The starting design is a nanobody (VHH) of 114 residues, set against a largely helical face of a c-type cytochrome linked to methanol metabolism in Alphaproteobacteria.

Target: MQPDGTTDWATFNGFRRYSGNCLACHGPDGAGSSFGPALMESLKVLTYEQFYEVVVNGKTDVNTATTLKMPALGTDRNVMCYIDDIYAYLKARSDRAIGPGRPAKHDPKPPEAAEAEAACMAD

Starting nanobody: QVQLVESGGGLVQAGGSLRLSCAASGSISSFLVVGWYRQAPGKQRELVAAIRRGSNPHYADSVKGRFTLSRDNAKNTVYLQMNSLKPEDTAVYYCNVAESQSYWGQGTQVTVSS

Modelled complex:
């Protein structure tokens, strides 16, 4: 985050993609819910590689108090084409580099991000 | 129905190189996500390198600069070039591919002697 509160594109896009794909189970702001753990806390100890493996391949017993499981999302383009942005957002939350809620300001989408997105989303 | 066939593993001395291949059969024409994982005895499986369609590869810090993930779309094959191998790289290496569902190869043993 820049001193004036402006977030980079990846972190802002990560907020949007987290909100659309992860929030229902992991709660607003990465803060957890009864269905899934607080990812902002989890990322204090998880590496990117561990985060990546769980998102792609899923995990059983994510919440041992229920029968809920983290589904394998590796085939979901709406997750995988933005997994690095989602990680950047959650890591920024975990580091307290950004606060809760929608970022007020953000950098514009770089041309490179648009190209990578189009290539990933193509059939 | 997709089958993955891994190859290229073996025994190599420290400092040596190996090239792992993961050849996909069946009707897959493109992969959304490709990952190479490894599992050493008594340890949890860990991601070594991954690529999603349209992006540059990601590498675990322990292998960055030494391993290179690439793909040959014409052959439906993904490669992991492993250079400057260390005994710590000894593991069974698995290819994981995601498309309509997730597929795993059988694993190929890599053993690096000191």
């Amino acid at each position: 985050m820049q001193p004036d509160g402006t977030t980079d594109w990846a972190t802002f896009n990560g907020f949007r993609r987290y909100s659309g794909n992860c929030l229902a189970c992991h709660g607003p702001d990465g803060a957890g819910s009864s269905f899934g753990p607080a990812l902002m806390e989890s990322l204090k100890v998880l590496t990117y590689e561990q985060f990546y493996e769980v998102v792609v391949n899923g995990k059983t017993d994510v919440n041992t108090a229920t029968t809920l499981k983290m589904p394998a999302l590796g085939t979901d383009r709406n997750v995988m084409c933005y997994i690095d942005d989602i990680y950047a957002y959650l890591k920024a939350r975990s580091d307290r580099a950004i606060g809760p809620g929608r970022p007020a300001k953000h950098d514009p989408k770089p041309p490179e991000a648009a190209e990578a997105e189009a290539a990933c989303m193509a059939d | 129905q997709v089958q993955l066939v891994e190859s290229g593993g073996g025994l190599v001395q420290a400092g040596g190189s190996l090239r792992l291949s993961c050849a996909a059969s069946g009707s897959i024409s493109s992969f959304l996500v490709v990952g190479w994982y490894r599992q050493a005895p008594g340890k949890q499986r860990e991601l070594v390198a991954a690529i999603r369609r349209g992006s540059n590869p990601h590498y675990a810090d322990s292998v960055k600069g030494r391993f290179t993930l690439s793909r040959d779309n014409a052959k439906n094959t993904v490669y992991l070039q492993m250079n400057s191998l260390k005994p710590e790289d000894t593991a069974v290496y698995y290819c994981n591919v995601a498309e309509s569902q997730s597929y795993w190869g059988q694993g190929t043993q890599v053993t690096v002697s000191s």

Numbering runs sequentially along each chain, without an antibody scheme. Every structure and binding outcome here is computed, not measured.

The nanobody's framework lies along one target helix: Leu47, Tyr37, Arg45, Ala60 and Trp104 between them meet the target's Glu49, Tyr52, Glu53 and Asn57. In CDR1, Leu32 and Val33 rest against target Met80. From CDR2, Arg52 forms a salt bridge with target Asp84, Arg53 reaches the target's C-terminal backbone, and His58 hydrogen bonds to target Glu49. Ala98 in CDR3 sits by target Gly74.

## Mutant 1: positions 33 and 53

If p.Val33Leu/p.Arg53Lys is introduced, binding is predicted to improve. Val33 touches only target Met80, whereas the longer leucine also reaches Val56 and Gly74, plausibly filling a hydrophobic space. Lys53 keeps the hydrogen bond to the backbone of target Ala122, loses those to Ala119 and Cys120, and remains near the like-charged Arg77. Neither mutation can be credited alone, and both enter the baseline.

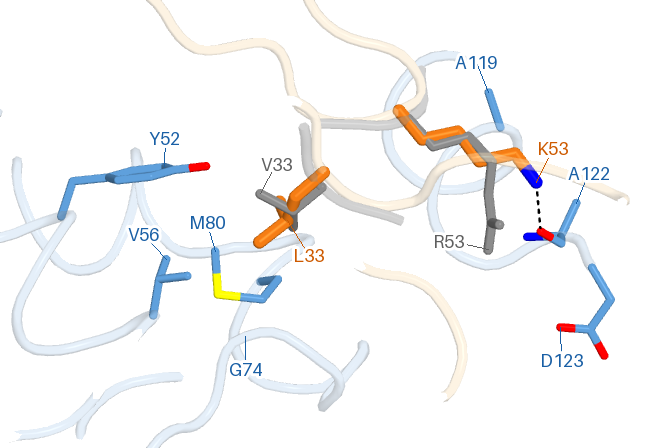
p.Val33Leu/p.Arg53Lys near target Val56, Gly74, Met80 and Ala122, with old side chains gray, new ones orange and target residues blue. The close-ups each come from a single predicted structure, whose polar contacts are dashed; the text goes by what most predictions agree on, which may be fewer bonds.

## Mutant 2: position 32

Once p.Leu32Phe is made, the binder is expected to grip more tightly than the baseline does. The ring retains leucine's contacts with target Arg77 and Met80, and trades Thr75 for Cys81 and Cys120. A broad aromatic face probably covers this sulfur-rich patch better. Phe32 is carried forward.

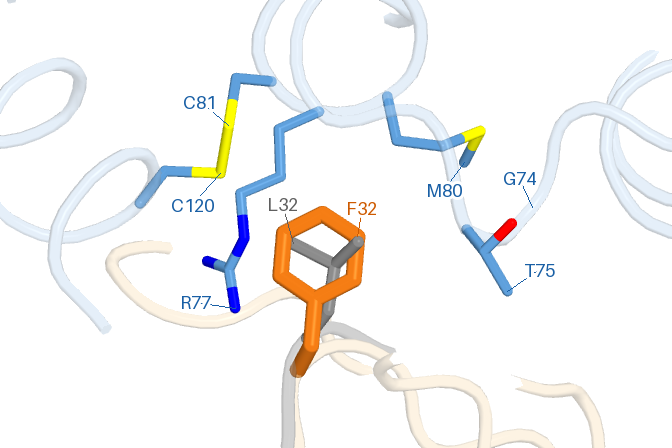
p.Leu32Phe beside target Thr75, Arg77, Met80, Cys81 and Cys120.

## Mutant 3: position 58

The predicted affinity of p.His58Leu is far lower than the baseline's. Leucine still touches target Tyr48 and Glu49 and adds Tyr52, but it cannot supply histidine's hydrogen bond to Glu49. That carboxylate also loses the binder's Leu47 and Ala60 and ends up near its Asp61, a likely repulsion. His58 stays.

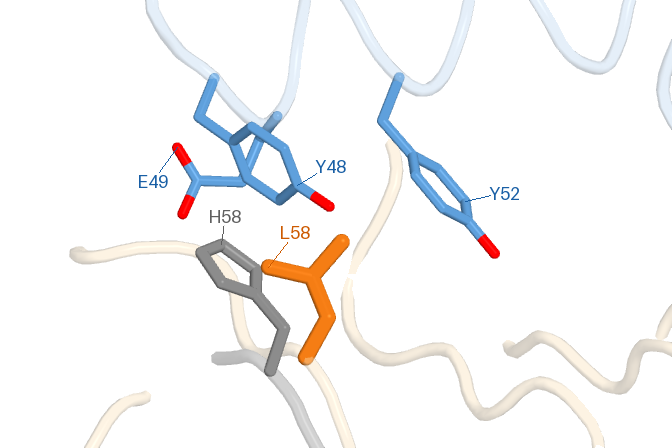
p.His58Leu beside target Tyr48, Glu49 and Tyr52.

## Mutant 4: position 52

Once p.Arg52Glu is in the sequence, computed affinity falls sharply. Arginine pairs with target Asp84, hydrogen bonds to the Met80 backbone and lies against Cys81 and Cys120. The mutant cannot be placed reliably, but glutamate would presumably forfeit those polar bonds and bring negative charge toward Asp84. It is discarded.

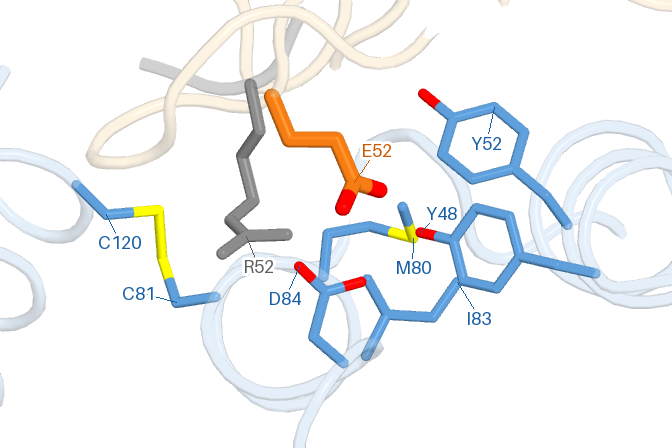
p.Arg52Glu laid onto the baseline pose, near target Met80, Cys81, Asp84 and Cys120.

## Mutant 5: position 52

Compared with the baseline, p.Arg52Pro produces much looser predicted binding, and no dependable binding mode emerges. Proline has neither the reach nor the charge to pair with target Asp84, and it may also distort CDR2. Since a neutral residue fares badly too, the loss of arginine seems costly in itself. Arg52 remains.

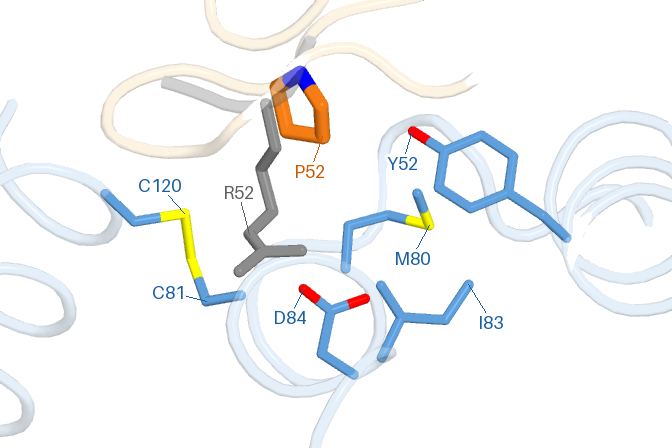
p.Arg52Pro near target Met80, Cys81, Asp84 and Cys120.

## Mutant 6: position 98

If p.Ala98Asn is introduced, modelled binding improves. In the baseline, alanine only grazes target Gly74 and Thr75, while asparagine settles against both. A somewhat larger, polar side chain seems to suit this loop, although no new hydrogen bond appears. Asn98 joins the baseline.

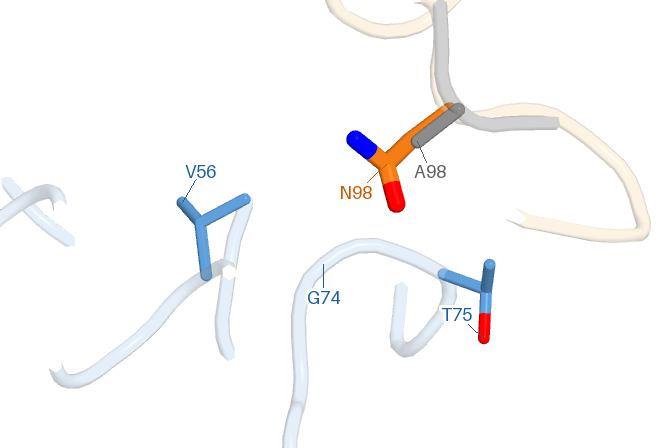
p.Ala98Asn beside target Val56, Gly74 and Thr75.

## Mutant 7: positions 33 and 50

Once p.Leu33Trp/p.Ala50Gln is made, the predicted grip is far looser than the baseline's. Both new residues hydrogen bond to target Tyr52, yet position 33 loses Gly74, and the binder's Leu47 and His58 no longer nestle against target Glu49. Two enlarged side chains may crowd Tyr52, though their effects cannot be separated. Neither is kept.

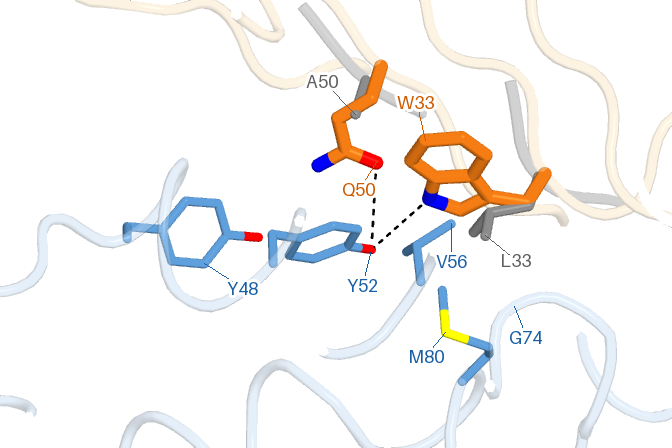
p.Leu33Trp/p.Ala50Gln around target Tyr52, Val56, Gly74 and Met80.

## Mutant 8: position 99

The p.Glu99Asp mutant's affinity appears about the same as the baseline's in the prediction. Glutamate forms a salt bridge with target Arg77, and the shorter aspartate preserves it, suggesting that charge matters more than length here. The binder's Leu33 loses touch with target Tyr52 at no evident cost. The baseline keeps Glu99.

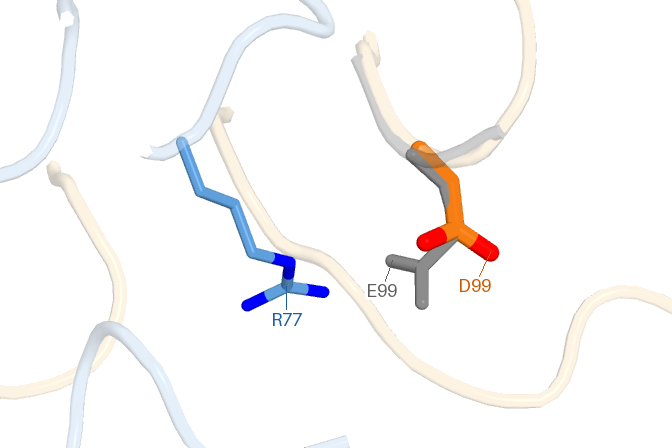
p.Glu99Asp beside target Arg77.

## Mutant 9: position 58

Once p.His58Val is in the sequence, affinity is expected to be much lower. Valine touches target Tyr48 and Tyr52 but lets go of Glu49, which again lies near the binder's Asp61. A new backbone hydrogen bond between binder Leu47 and target Glu53 does not compensate. As with leucine, the likely problem is that Glu49 loses its polar partner, and His58 is retained.

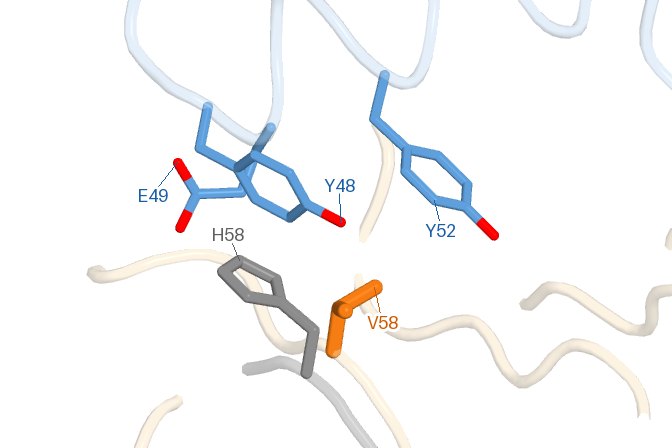
p.His58Val beside target Tyr48, Glu49 and Tyr52.

## Mutant 10: positions 33 and 52

Against the baseline, p.Leu33Lys/p.Arg52His produces far looser modelled binding. His52 keeps the hydrogen bond to the backbone of target Met80 but gives up the Asp84 salt bridge and the contacts with Cys81 and Cys120. Lys33 loses target Gly74 and brings a charge among Tyr52, Val56 and Met80. Either change could be responsible, and both are dropped.

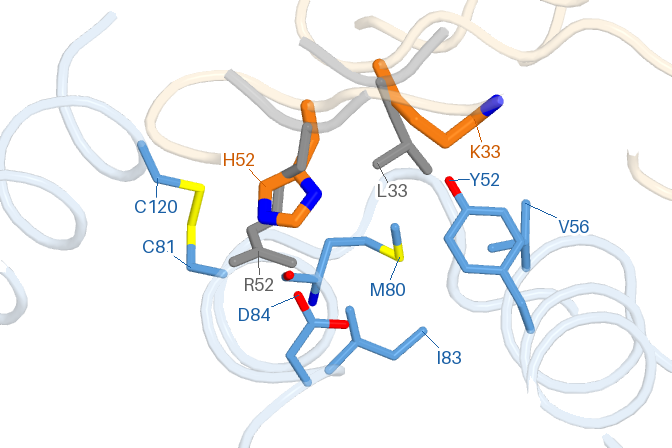
p.Leu33Lys/p.Arg52His near target Tyr52, Val56, Met80 and Asp84.

## Mutant 11: positions 52 and 96

If p.Arg52Glu/p.Asn96His is introduced, binding is predicted to weaken greatly, and the complex has no trustworthy geometry. Asn96 only skims target Val56 and Asn57 in the baseline. Glu52 has a similar effect on its own, so we learn little about His96 except that it offers no rescue. The baseline stands.

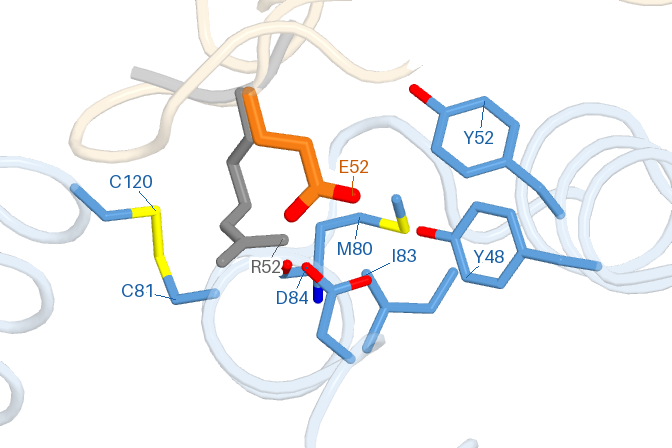
The p.Arg52Glu mutation of this pair laid onto the baseline pose, near target Met80, Cys81 and Asp84.

## Mutant 12: position 54

Once p.Gly54Ser is made, the binder is expected to hold the target far more loosely than the baseline does. Glycine brushes target Ala116 and Ala119, while serine presses against Ala119 and hydrogen bonds to Asp123. However, the binder's Arg52 loses target Cys81, and Lys53 loses Cys120. The contacts hardly explain so large a drop, but CDR2 may need glycine's small size or backbone freedom. Gly54 stays.

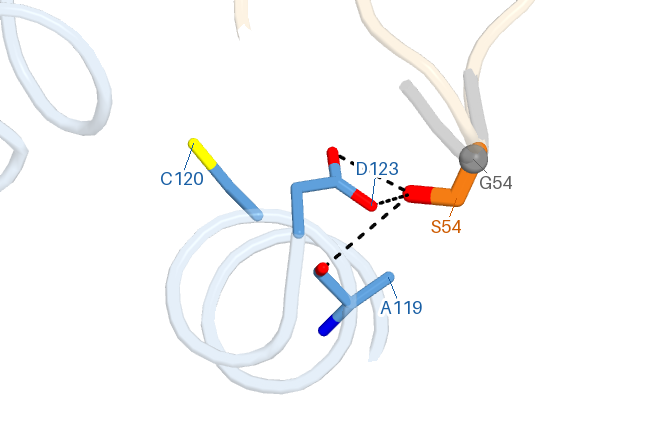
p.Gly54Ser near target Ala119, Cys120 and Asp123, with the baseline binder laid onto the new pose.

## Mutant 13: position 101

For p.Gln101Met, computed affinity is about the same as the baseline's. Glutamine and methionine alike make only glancing contact with target Thr75, so the extra hydrophobicity probably has little to bury itself against. The mutation is not adopted.

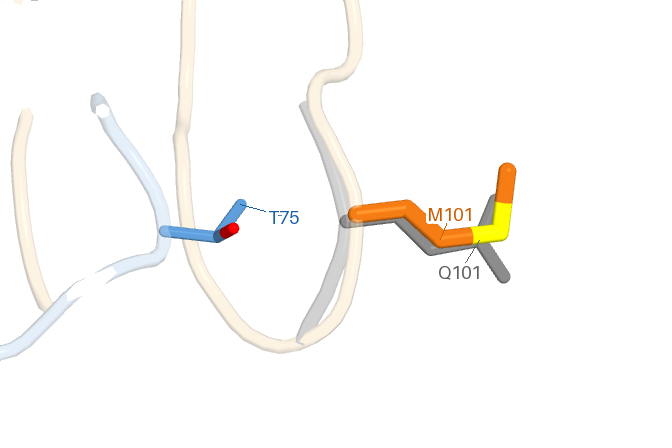
p.Gln101Met beside target Thr75.

## Mutant 14: positions 99 and 101

Once p.Glu99Leu/p.Gln101Ser is in the sequence, predicted affinity is far lower. The nanobody docks differently, with Leu99 against target Cys81, Tyr82, Ala116 and Glu117, and Ser101 against target Ala10. Losing the salt bridge to target Arg77 is a plausible cause, but neither mutation is tested alone. Both are set aside.

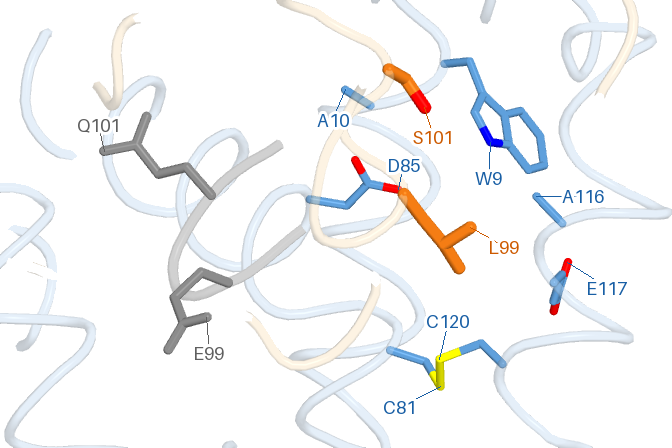
p.Glu99Leu/p.Gln101Ser near target Ala10, Cys81, Ala116 and Glu117, with the baseline binder laid onto the new pose.

## Mutant 15: position 54

Relative to the baseline, p.Gly54Thr produces much looser computed binding. The docking is too uncertain to read contacts from. Together with the serine result, this suggests that the loop has little tolerance for a side chain beside target Ala116 and Ala119. Glycine is kept.

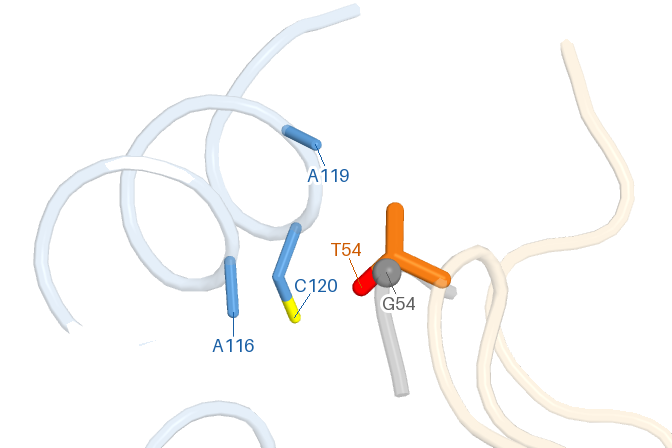
p.Gly54Thr near target Ala116, Ala119 and Cys120.

## Mutant 16: positions 32 and 98

If p.Phe32Leu/p.Asn98Leu is introduced, modelled binding weakens severely, with no convincing placement on the target. The pair removes the favorable ring from target Cys81 and Cys120, and the amide from Gly74 and Thr75. Earlier designs dock with Leu32, so that reversion alone seems unlikely to explain everything. The baseline is unchanged.

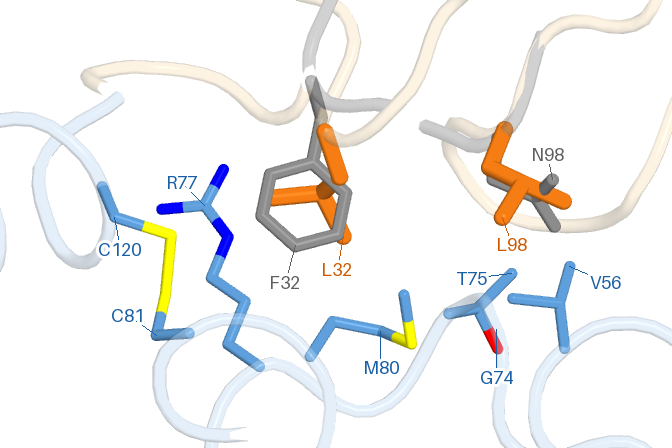
p.Phe32Leu/p.Asn98Leu near target Gly74, Thr75, Met80, Cys81 and Cys120.

## Mutant 17: positions 32 and 33

Once p.Phe32Arg/p.Leu33Met is made, the expected grip is far looser than the baseline's, and the binder's position is unresolved. Arginine would replace the ring over target Met80 with a positive charge near Arg77. That looks more disruptive than methionine for leucine, but the pair cannot prove it. Neither mutation is carried forward.

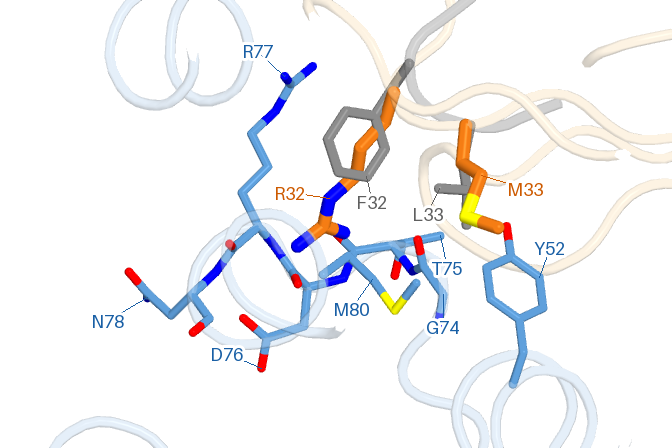
p.Phe32Arg/p.Leu33Met laid onto the baseline pose, near target Tyr52, Gly74, Arg77 and Met80.

## Mutant 18: positions 98 and 99

The p.Asn98Leu/p.Glu99Asp mutant's predicted affinity is lower than the baseline's. Leu98 keeps target Gly74 but exchanges Thr75 for Val56, while Asp99 only grazes Thr75 and forms no salt bridge with Arg77. Since Asp99 alone keeps that bridge, leucine probably shifts CDR3 beyond the shorter acid's reach. The pair is not kept.

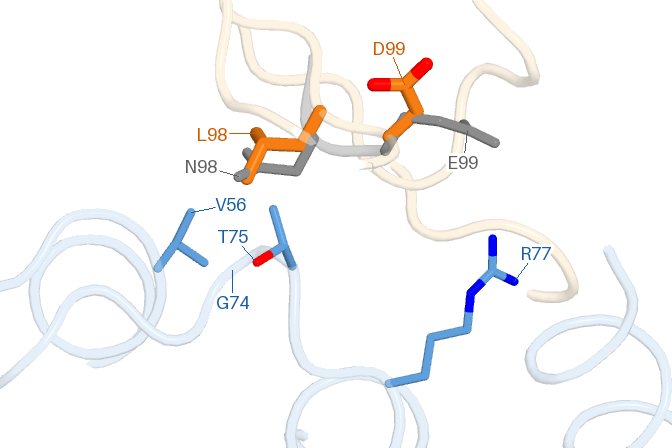
p.Asn98Leu/p.Glu99Asp near target Val56, Gly74, Thr75 and Arg77.

## The final design and what the target wants

The best design is mutant 6, which carries p.Leu32Phe/p.Val33Leu/p.Arg53Lys/p.Ala98Asn. It is predicted to bind far better than the starting nanobody, through a confidently modelled interface.

Final nanobody: QVQLVESGGGLVQAGGSLRLSCAASGSISSFFLVGWYRQAPGKQRELVAAIRKGSNPHYADSVKGRFTLSRDNAKNTVYLQMNSLKPEDTAVYYCNVNESQSYWGQGTQVTVSS

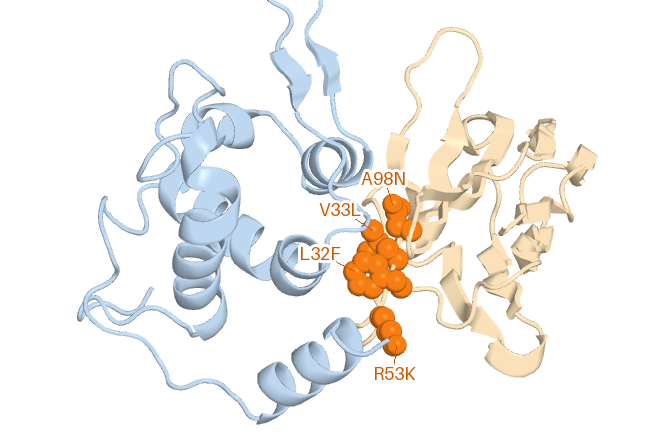
The whole final complex, with the target pale blue, the binder pale orange and the side chains that differ from the start as orange spheres.

The predictions favor a hydrophobic center around target Met80, with an aromatic ring at binder position 32 reaching Cys81 and Cys120. Beside it, a medium aliphatic residue at 33 spans target Tyr52, Val56 and Met80, although Leu33's benefit is seen only alongside Lys53.

Around that center they favor matched polar partners: binder Arg52 for target Asp84, His58 for Glu49, and an acid at 99 for Arg77. A modest polar residue such as Asn98 suits the target's Gly74 and Thr75. The binder's Tyr37, Arg45 and Leu47 supply framework contacts that remain untested, while position 101 contributes little.

The predictions disfavor replacing Arg52, putting an aliphatic residue at 58, or adding a side chain at 54. Positive charge at 32 or 33 and extra bulk around target Tyr52 also look unwise, though that evidence comes from paired mutations. A new hydrogen bond is a poor guide by itself, since several mutants gain one and are still predicted to bind far more weakly.